# Nanobody variants against the FAD assembly factor SdhE

Target, SdhE from Paracoccaceae: MDSVFATGVAAAAPEASDRLKRLRLRCWRRGTREMDLILGPYADGPLGELDPDALDEFERLIEAEDQDLYRWVSAQAAPPPDLAPAVLRIRAHLGVG

Starting nanobody, numbered sequentially along the chain: EVQLVESGGGLVQTGGSLRLSCTASGSIFSLPTMGWYRQVPGTQYELVAGITRKGSTNYEDSVKGRFTISRDNAKNTLYLQMNSLKPEDTGMYYCAGLIVSSLGLSWGQGTQVTVSS

This is the structural model for those sequences.
Amino acid sequence: MDSVFATGVAAAAPEASDRLKRLRLRCWRRGTREMDLILGPYADGPLGELDPDALDEFERLIEAEDQDLYRWVSAQAAPPPDLAPAVLRIRAHLGVG
Amino acid sequence: EVQLVESGGGLVQTGGSLRLSCTASGSIFSLPTMGWYRQVPGTQYELVAGITRKGSTNYEDSVKGRFTISRDNAKNTLYLQMNSLKPEDTGMYYCAGLIVSSLGLSWGQGTQVTVSS
Repeated sequence: MDSVFATGVAAAAPEASDRLKRLRLRCWRRGTREMDLILGPYADGPLGELDPDALDEFERLIEAEDQDLYRWVSAQAAPPPDLAPAVLRIRAHLGVG
Repeated sequence: EVQLVESGGGLVQTGGSLRLSCTASGSIFSLPTMGWYRQVPGTQYELVAGITRKGSTNYEDSVKGRFTISRDNAKNTLYLQMNSLKPEDTGMYYCAGLIVSSLGLSWGQGTQVTVSS
């Protein structure tokens, strides 16, 4: 049993790469046209540079319905406080303040 | 506001090629992300290909290797080169661009692509 999980290091590296690939797919393939073109560029650029906590936050953010996510990113509604930093990063990338 | 007009659709045989164009009324450089969508009547729109201002591209799996999206900022034109066309590619094709100020889309009116067996 002892050697079994000393290898988590190797598994973590492939999982991190797969995670980013899956997130990029989820961003380009939202199905809501505005959100595809908003999130796609973000996933191709800044997403891969986020620290682990910011990436976790982003992943929680994109679990929201596209209707809500669009309203937050376009500043038509306030995001939940715990997701606000992720929304602000997307807005900054788009240049909308 | 940038207005988009598609052209280049038509009837083509299986295995054939078409080049779609999307001409903008202003600079497409102000559109950070553009894409081509398609729709078969009674279905949802499908993003066929997207392109960023820096030229990064994304393709729907069924068109990879056959379709190429490109943008020519000097001509304010977005293109979709469609090769090895299949009957499944039949549909109305729309050019779309993300408008930074509103985060809405500018859409064209569409151009029909019909691929015969």

All structures here are modeled, and every effect on binding is a prediction drawn from them rather than a measurement.

## 1. Thr33Val + Asn58Met

Thr33Val + Asn58Met appears to leave predicted affinity lower, and the variant has no reliable pose. In the starting design, which remains the baseline, binder Thr33 (CDR1) lies against target Trp28, Leu37 and Pro41 and hydrogen-bonds to the Leu37 backbone. Binder Asn58 (CDR2) touches target Trp28 and hydrogen-bonds to Arg29. Valine keeps threonine's shape but lacks its hydroxyl, and methionine lacks the amide, so either polar loss could be responsible.

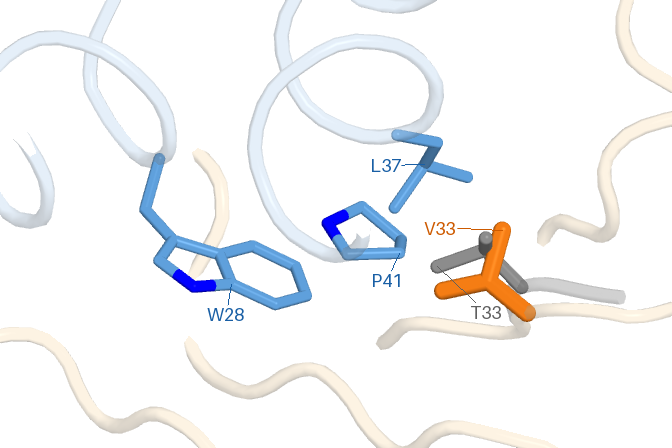
Thr33Val beside target Trp28, Leu37 and Pro41, with the old side chain gray, the new one orange and target residues blue. In every panel, a dashed line is a polar contact in that particular model; the text goes by what most predictions agree on, which may be fewer bonds.

## 2. Thr33His + Asn58Gln + Gly104Pro

On the modeled evidence, Thr33His + Asn58Gln + Gly104Pro is a large loss for binding. Both replacements at binder positions 33 and 58 are polar but larger, while proline constrains CDR3 where Gly104 grazed target Glu34 and Tyr70. With no credible complex, crowding and backbone strain are only possible explanations.

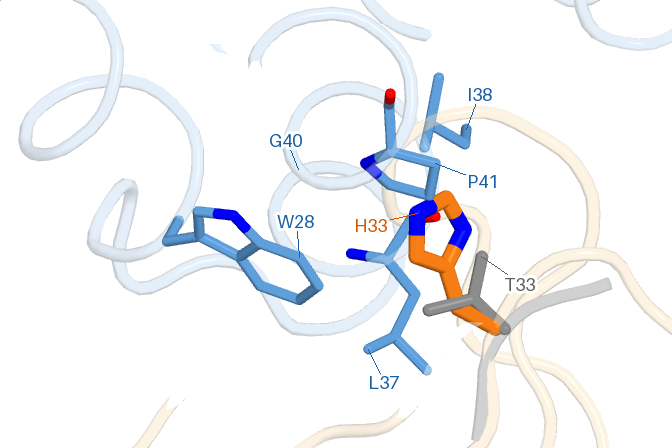
Thr33His, overlaid on the earlier pose, near target Trp28, Leu37 and Pro41.

## 3. Thr33Tyr + Tyr59Gly + Leu98Gly

Thr33Tyr + Tyr59Gly + Leu98Gly merits attention because it is predicted to impair binding severely, leaving the pose uncertain. A bulky ring replaces the compact Thr33, and CDR3 loses the leucine that covered target Leu37 and Ile38. Binder Tyr59 bonded to target Arg29 through its backbone, which glycine could also do, though with more flexibility.

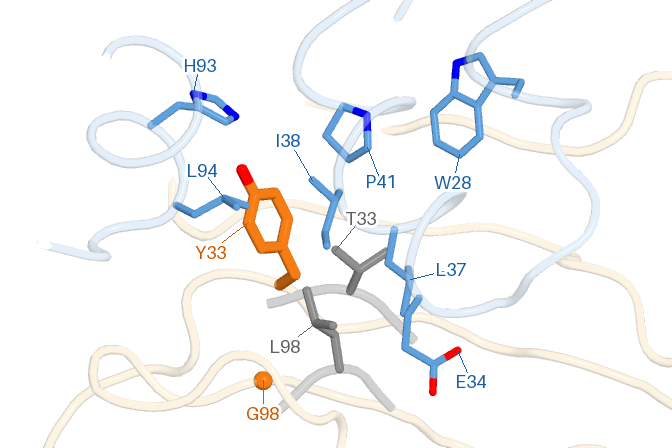
Thr33Tyr and Leu98Gly with target Trp28, Leu37, Ile38 and Pro41.

## 4. Lys54Ala + Thr57Lys

With Lys54Ala + Thr57Lys, predicted affinity increases, and this variant becomes the baseline. Neither CDR2 position previously made steady contact, and Ala54 still makes none. Lys57 just reaches target Asp44, against which binder Ser56 now packs. Moving a positive charge toward this acidic residue may help, but such small contact changes explain little.

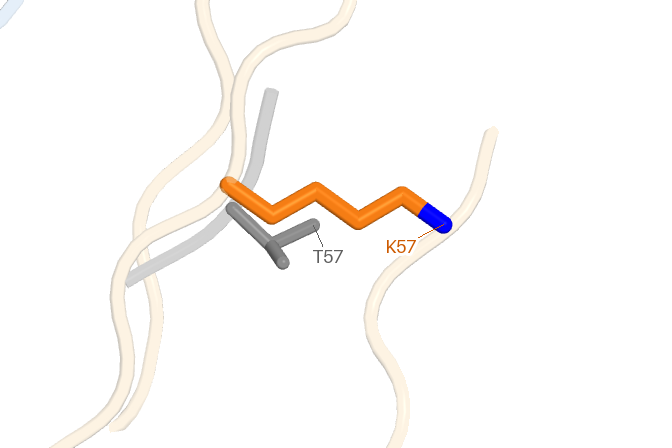
Thr57Lys, with no target residue near enough to be drawn.

## 5. Leu98Lys + Gly104Phe

It seems that Leu98Lys + Gly104Phe leaves predicted affinity far lower, and no dependable pose emerges. Lysine brings a charge to the site that faced the hydrophobic target residues Leu37 and Ile38, where burying it would be costly. Phenylalanine adds bulk where glycine only skimmed target Glu34 and Tyr70.

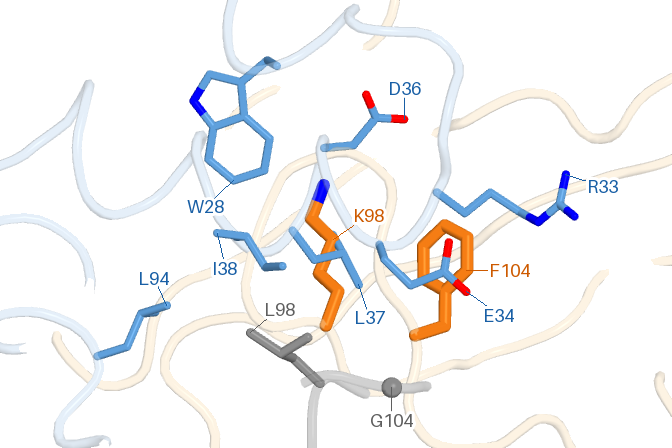
Leu98Lys and Gly104Phe, overlaid on the earlier pose, near target Glu34, Leu37 and Ile38.

## 6. Thr33Ile + Ser102Gly

Judged from the models, Thr33Ile + Ser102Gly is a major loss for binding, without a well-defined complex. Isoleucine cannot supply threonine's hydrogen bond to target Leu37, and glycine may loosen CDR3 where the Ser102 backbone bonded to target Tyr70. Every replacement of Thr33 so far fares poorly, although none is tested alone.

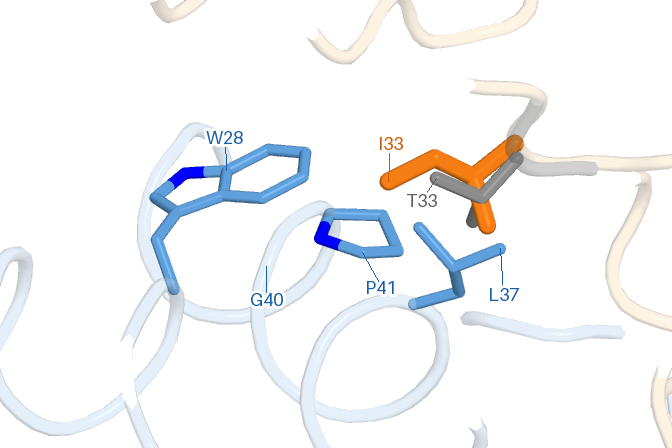
Thr33Ile, overlaid on the earlier pose, beside target Trp28, Leu37 and Pro41.

## 7. Val100Leu + Leu103Phe

Val100Leu + Leu103Phe is of interest because it improves predicted binding, and both CDR3 edits enter the baseline. Binder Val100 touched target Val96, whereas leucine also reaches Leu94. Phe103 retains the old packing against target Ile38, Tyr70, Val73 and Ser74 and the backbone bond to Tyr70, while extending to Leu94 and Val96. The larger side chains probably cover this mostly hydrophobic patch more completely.

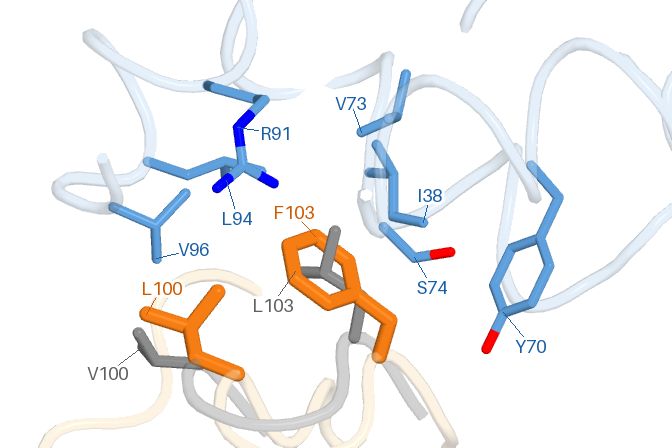
Val100Leu and Leu103Phe among target Ile38, Tyr70, Val73, Leu94 and Val96.

## 8. Ser56Gly + Tyr59Thr + Ser101Gly

Given Ser56Gly + Tyr59Thr + Ser101Gly, affinity is expected to decrease sharply, and the binder cannot be placed with confidence. Glycine removes the Ser56 hydroxyl that bonded to target Asp44, and threonine replaces the tyrosine whose backbone bonded to target Arg29. Binder Ser101 had no stable contact. The baseline pose may depend on those CDR2 bonds.

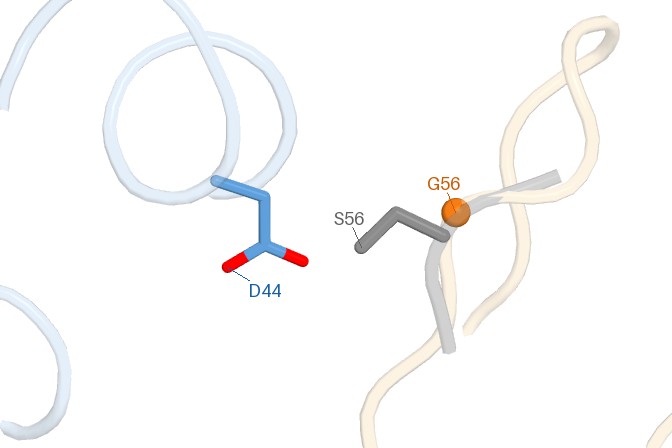
Ser56Gly, overlaid on the earlier pose, next to target Asp44.

## 9. Gly35Glu + Asn58Asp + Gly104Ser

Gly35Glu + Asn58Asp + Gly104Ser appears to leave modeled affinity much lower, with a shifted pose. Binder Glu35 forms a salt bridge with target Arg33 and packs against Leu37, while Ser104 only brushes Glu34. However, Asp58 gives up the target's Trp28 and Arg29 and sits near its like-charged Asp44, and binder Tyr37 loses its bond to the Arg33 backbone. Repulsion and lost contacts plausibly outweigh the salt bridge.

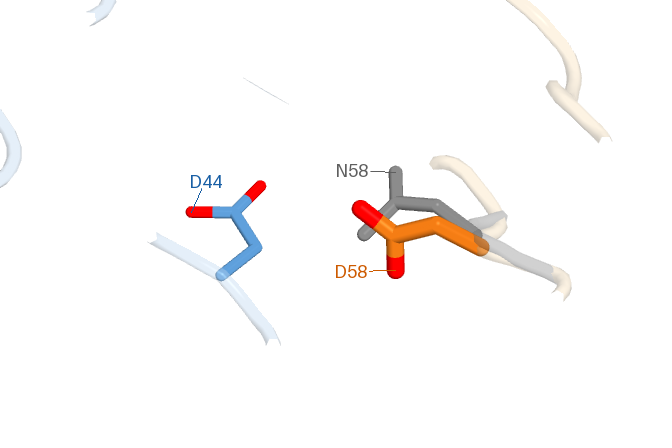
Asn58Asp near target Asp44, with the old binder overlaid on the new pose.

## 10. Ser56Gly + Asn58Ala + Tyr59Thr

By the computed evidence, Ser56Gly + Asn58Ala + Tyr59Thr is a gain for binding, and it becomes the baseline in a shifted pose. Ala58 loses the bond to target Arg29 but nestles against Trp28, Gly40 and Pro41. The Thr59 backbone bonds to target Arg24 and Asp44, and Gly56 leaves Asp44 to graze Pro41 and His93. Binder Pro32 and Thr33 now reach target Val96 and Leu94, respectively.

Variant 8 shares two of these edits but keeps Asn58 and changes Ser101. The contrast suggests that a small, nonpolar residue at 58 lets CDR2 settle into this arrangement.

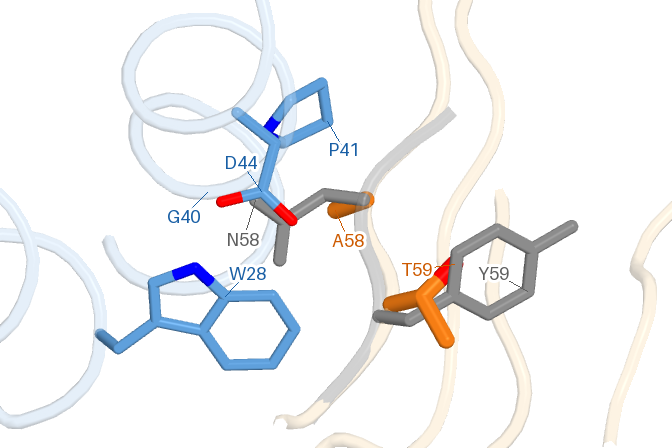
Asn58Ala and Tyr59Thr with target Trp28, Gly40, Pro41 and Asp44, the old binder overlaid on the new pose.

## 11. Thr52Ile + Gly104Asp

Thr52Ile + Gly104Asp deserves a look because it hardly moves predicted binding, and the baseline is retained. In CDR2, Ile52 keeps threonine's packing against target Pro41 and His93 but loses Leu94 and the bond to the His93 backbone. Asp104 bonds to target Tyr70 yet approaches the like-charged Glu34, and binder Phe103 gains packing. These effects may cancel, so position 104 does not strictly require glycine.

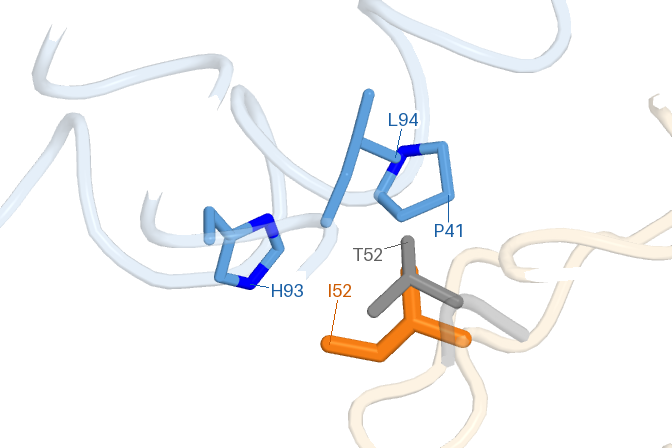
Thr52Ile beside target Pro41, His93 and Leu94.

## 12. Arg53Ile + Thr59Tyr

With Arg53Ile + Thr59Tyr, predicted affinity drops steeply. In CDR2, Arg53 formed hydrogen bonds with the backbone of target Leu94 and Gly95, whereas isoleucine merely grazes Leu94. Tyr59 preserves the backbone bonds to target Arg24 and Asp44, although binder Glu60 loses contact with Trp28. The contacts point toward position 53, but the restored tyrosine may also suit this pose poorly.

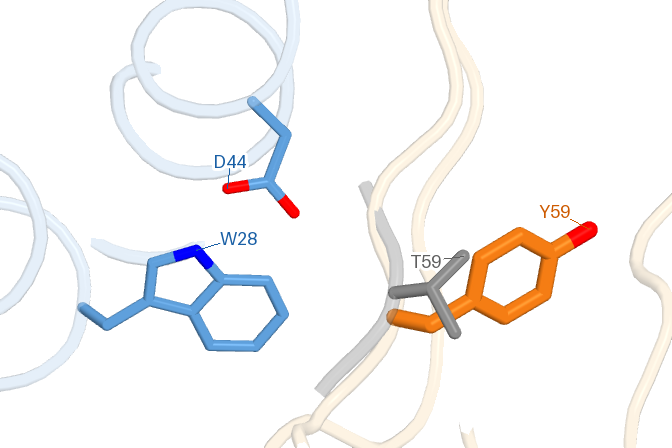
Thr59Tyr with target Trp28 and Asp44.

## 13. Ala54Lys + Thr59Tyr

It would seem that Ala54Lys + Thr59Tyr, which restores two starting residues, leaves predicted affinity far lower. Ala54 rested against target His93, but lysine only skims Ala92, His93 and Gly95. Binder Thr52 and Arg53 lose their bonds to the His93 and Leu94 backbone, and Tyr59 keeps Asp44 but loses Arg24. Lysine may displace CDR2, though Thr59Tyr, shared with variant 12, could contribute to both results.

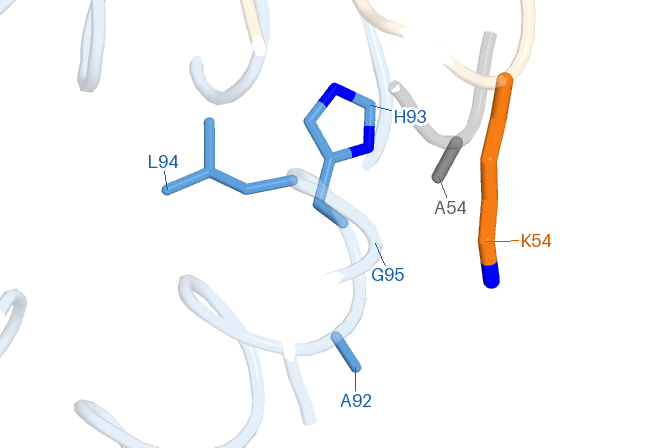
Ala54Lys near target Ala92, His93, Leu94 and Gly95.

## 14. Pro32Ile + Lys57Asn

As modeled, Pro32Ile + Lys57Asn is a loss for binding. Ile32 touches target Val96 as proline did, but neighboring Thr33 loses its bond to target Leu37 and its packing against Leu94. Asn57 gives up lysine's faint contacts with target Pro41 and Asp44. A new salt bridge from binder Lys64 to Asp44 does not compensate. Proline's rigidity may help position Thr33.

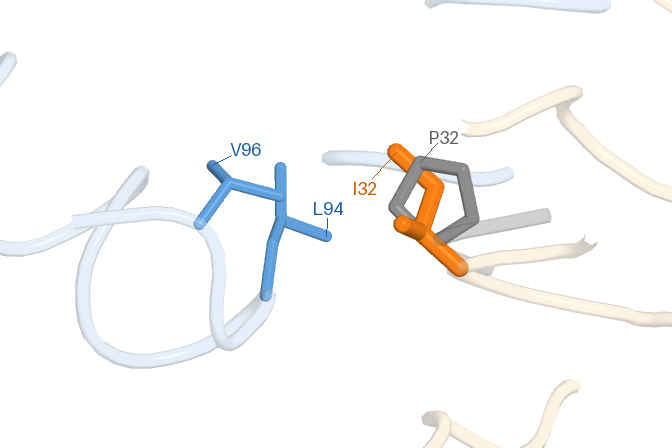
Pro32Ile beside target Leu94 and Val96.

## 15. Arg53Val + Ala54Ser

Arg53Val + Ala54Ser warrants attention because it is predicted to weaken binding greatly. Neither new residue holds a steady contact, so the links to target His93, Leu94 and Gly95 at these positions disappear, and binder Thr52 loses its His93 bond. Valine, like isoleucine in variant 12, branches close to the backbone and may disfavor the loop shape these bonds need.

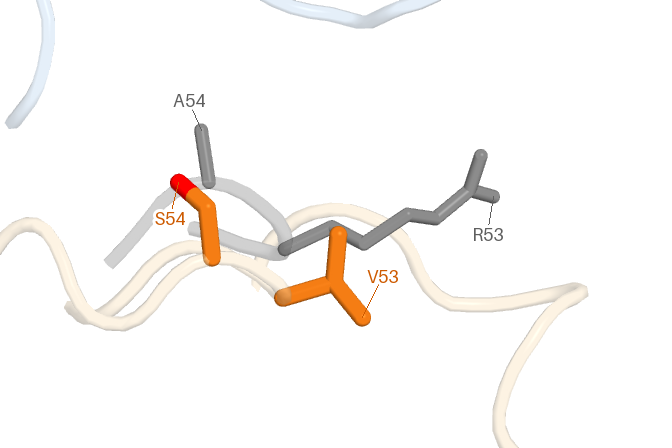
Arg53Val and Ala54Ser, with the old binder overlaid on the new pose and no target residue near enough to be drawn.

## 16. Thr59Pro + Ser101Ile

Given Thr59Pro + Ser101Ile, affinity is expected to fall substantially, and the pose is unresolved. The Thr59 backbone bonded to target Arg24 and Asp44, and proline lacks the amide hydrogen that an aspartate would accept. Isoleucine adds bulk where the Ser101 backbone bonded to target Gln76. Either could disrupt these main-chain contacts.

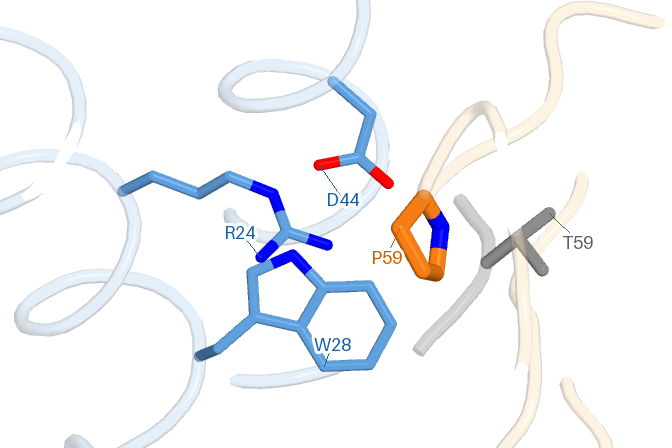
Thr59Pro, overlaid on the earlier pose, near target Arg24, Trp28 and Asp44.

## 17. Gly35Arg + Gly104Arg

Gly35Arg + Gly104Arg appears to leave predicted affinity much lower, with no trustworthy pose. The two glycines made only glancing contact with target Leu37 and Glu34, respectively. Arginine could in principle pair with the target's Glu34 or Asp36, but there may be too little room for such long, charged side chains.

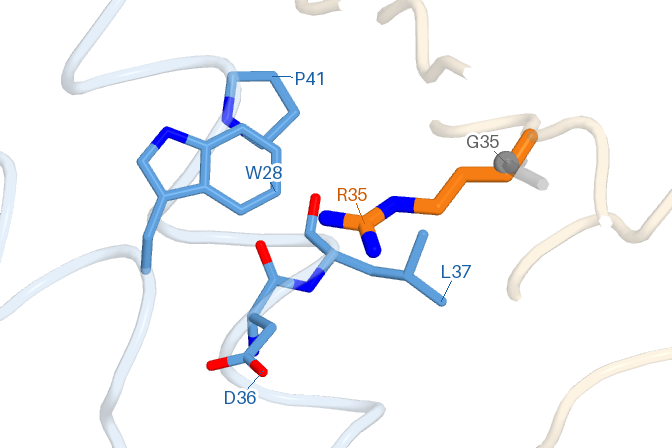
Gly35Arg with target Trp28, Asp36, Leu37 and Pro41.

## 18. Ile99Ala + Ser101Gly

In the models, Ile99Ala + Ser101Gly is a gain for binding, and both edits are kept. Ala99 loses the backbone bond that isoleucine made to target Tyr70, while Gly101 preserves the one to Gln76. The contacts do not explain the gain, though smaller side chains might relieve strain in CDR3. The result also suggests that Ser101Gly is not inherently harmful, despite variant 8.

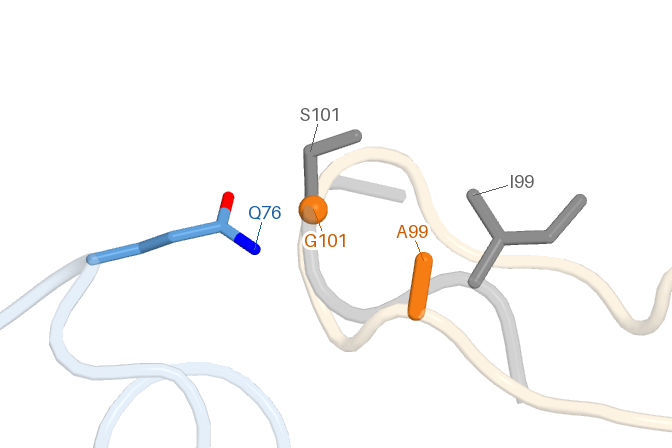
Ile99Ala and Ser101Gly near target Gln76.

## The best design and what the target favors

Variant 18 is the best design, with a confidently modeled interface and far stronger predicted binding than the start. It carries Lys54Ala + Ser56Gly + Thr57Lys + Asn58Ala + Tyr59Thr + Ile99Ala + Val100Leu + Ser101Gly + Leu103Phe.

Final sequence: EVQLVESGGGLVQTGGSLRLSCTASGSIFSLPTMGWYRQVPGTQYELVAGITRAGGKATEDSVKGRFTISRDNAKNTLYLQMNSLKPEDTGMYYCAGLALGSFGLSWGQGTQVTVSS

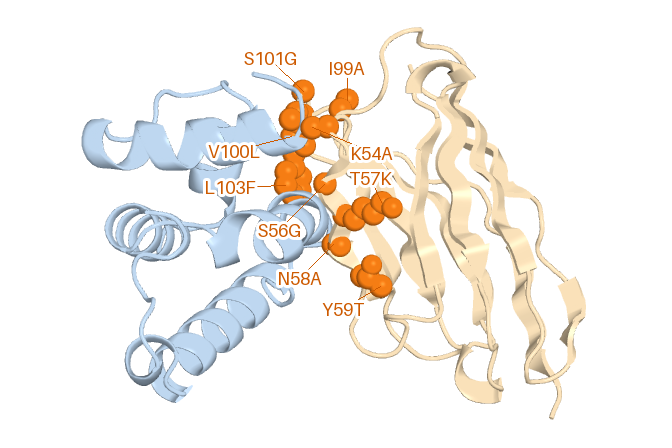
The final complex, with the target pale blue, the binder pale orange and side chains that differ from the start shown as orange spheres.

The predictions favor hydrophobic CDR3 side chains at 98, 100 and 103. In the final pose, binder Leu98 and Leu100 cover target Ile38 and Tyr70, and Phe103 lies against Thr32, Glu34 and Tyr70. Compact CDR1 residues complete this surface, with Pro32 on target Val96 and Thr33 bonding to the Leu37 backbone. Framework Tyr37, Tyr45 and Trp107, unedited throughout, surround target Arg33.

In CDR2, the models favor small residues at 54, 56 and 58, with Ala58 against target Trp28, Gly40 and Pro41. They also favor Thr52 and Arg53 bonding to the target backbone from His93 to Gly95, and Thr59 offering its own backbone to Arg24 and Asp44.

Since every variant combines edits, the cautions remain inferences. The predictions argue against replacing Thr33, adding long charged side chains at 35, placing acid at 58 near target Asp44, and putting glycine or lysine at 98. They likewise disfavor valine or isoleucine at 53, proline or restored tyrosine at 59, and proline or bulky residues at 104.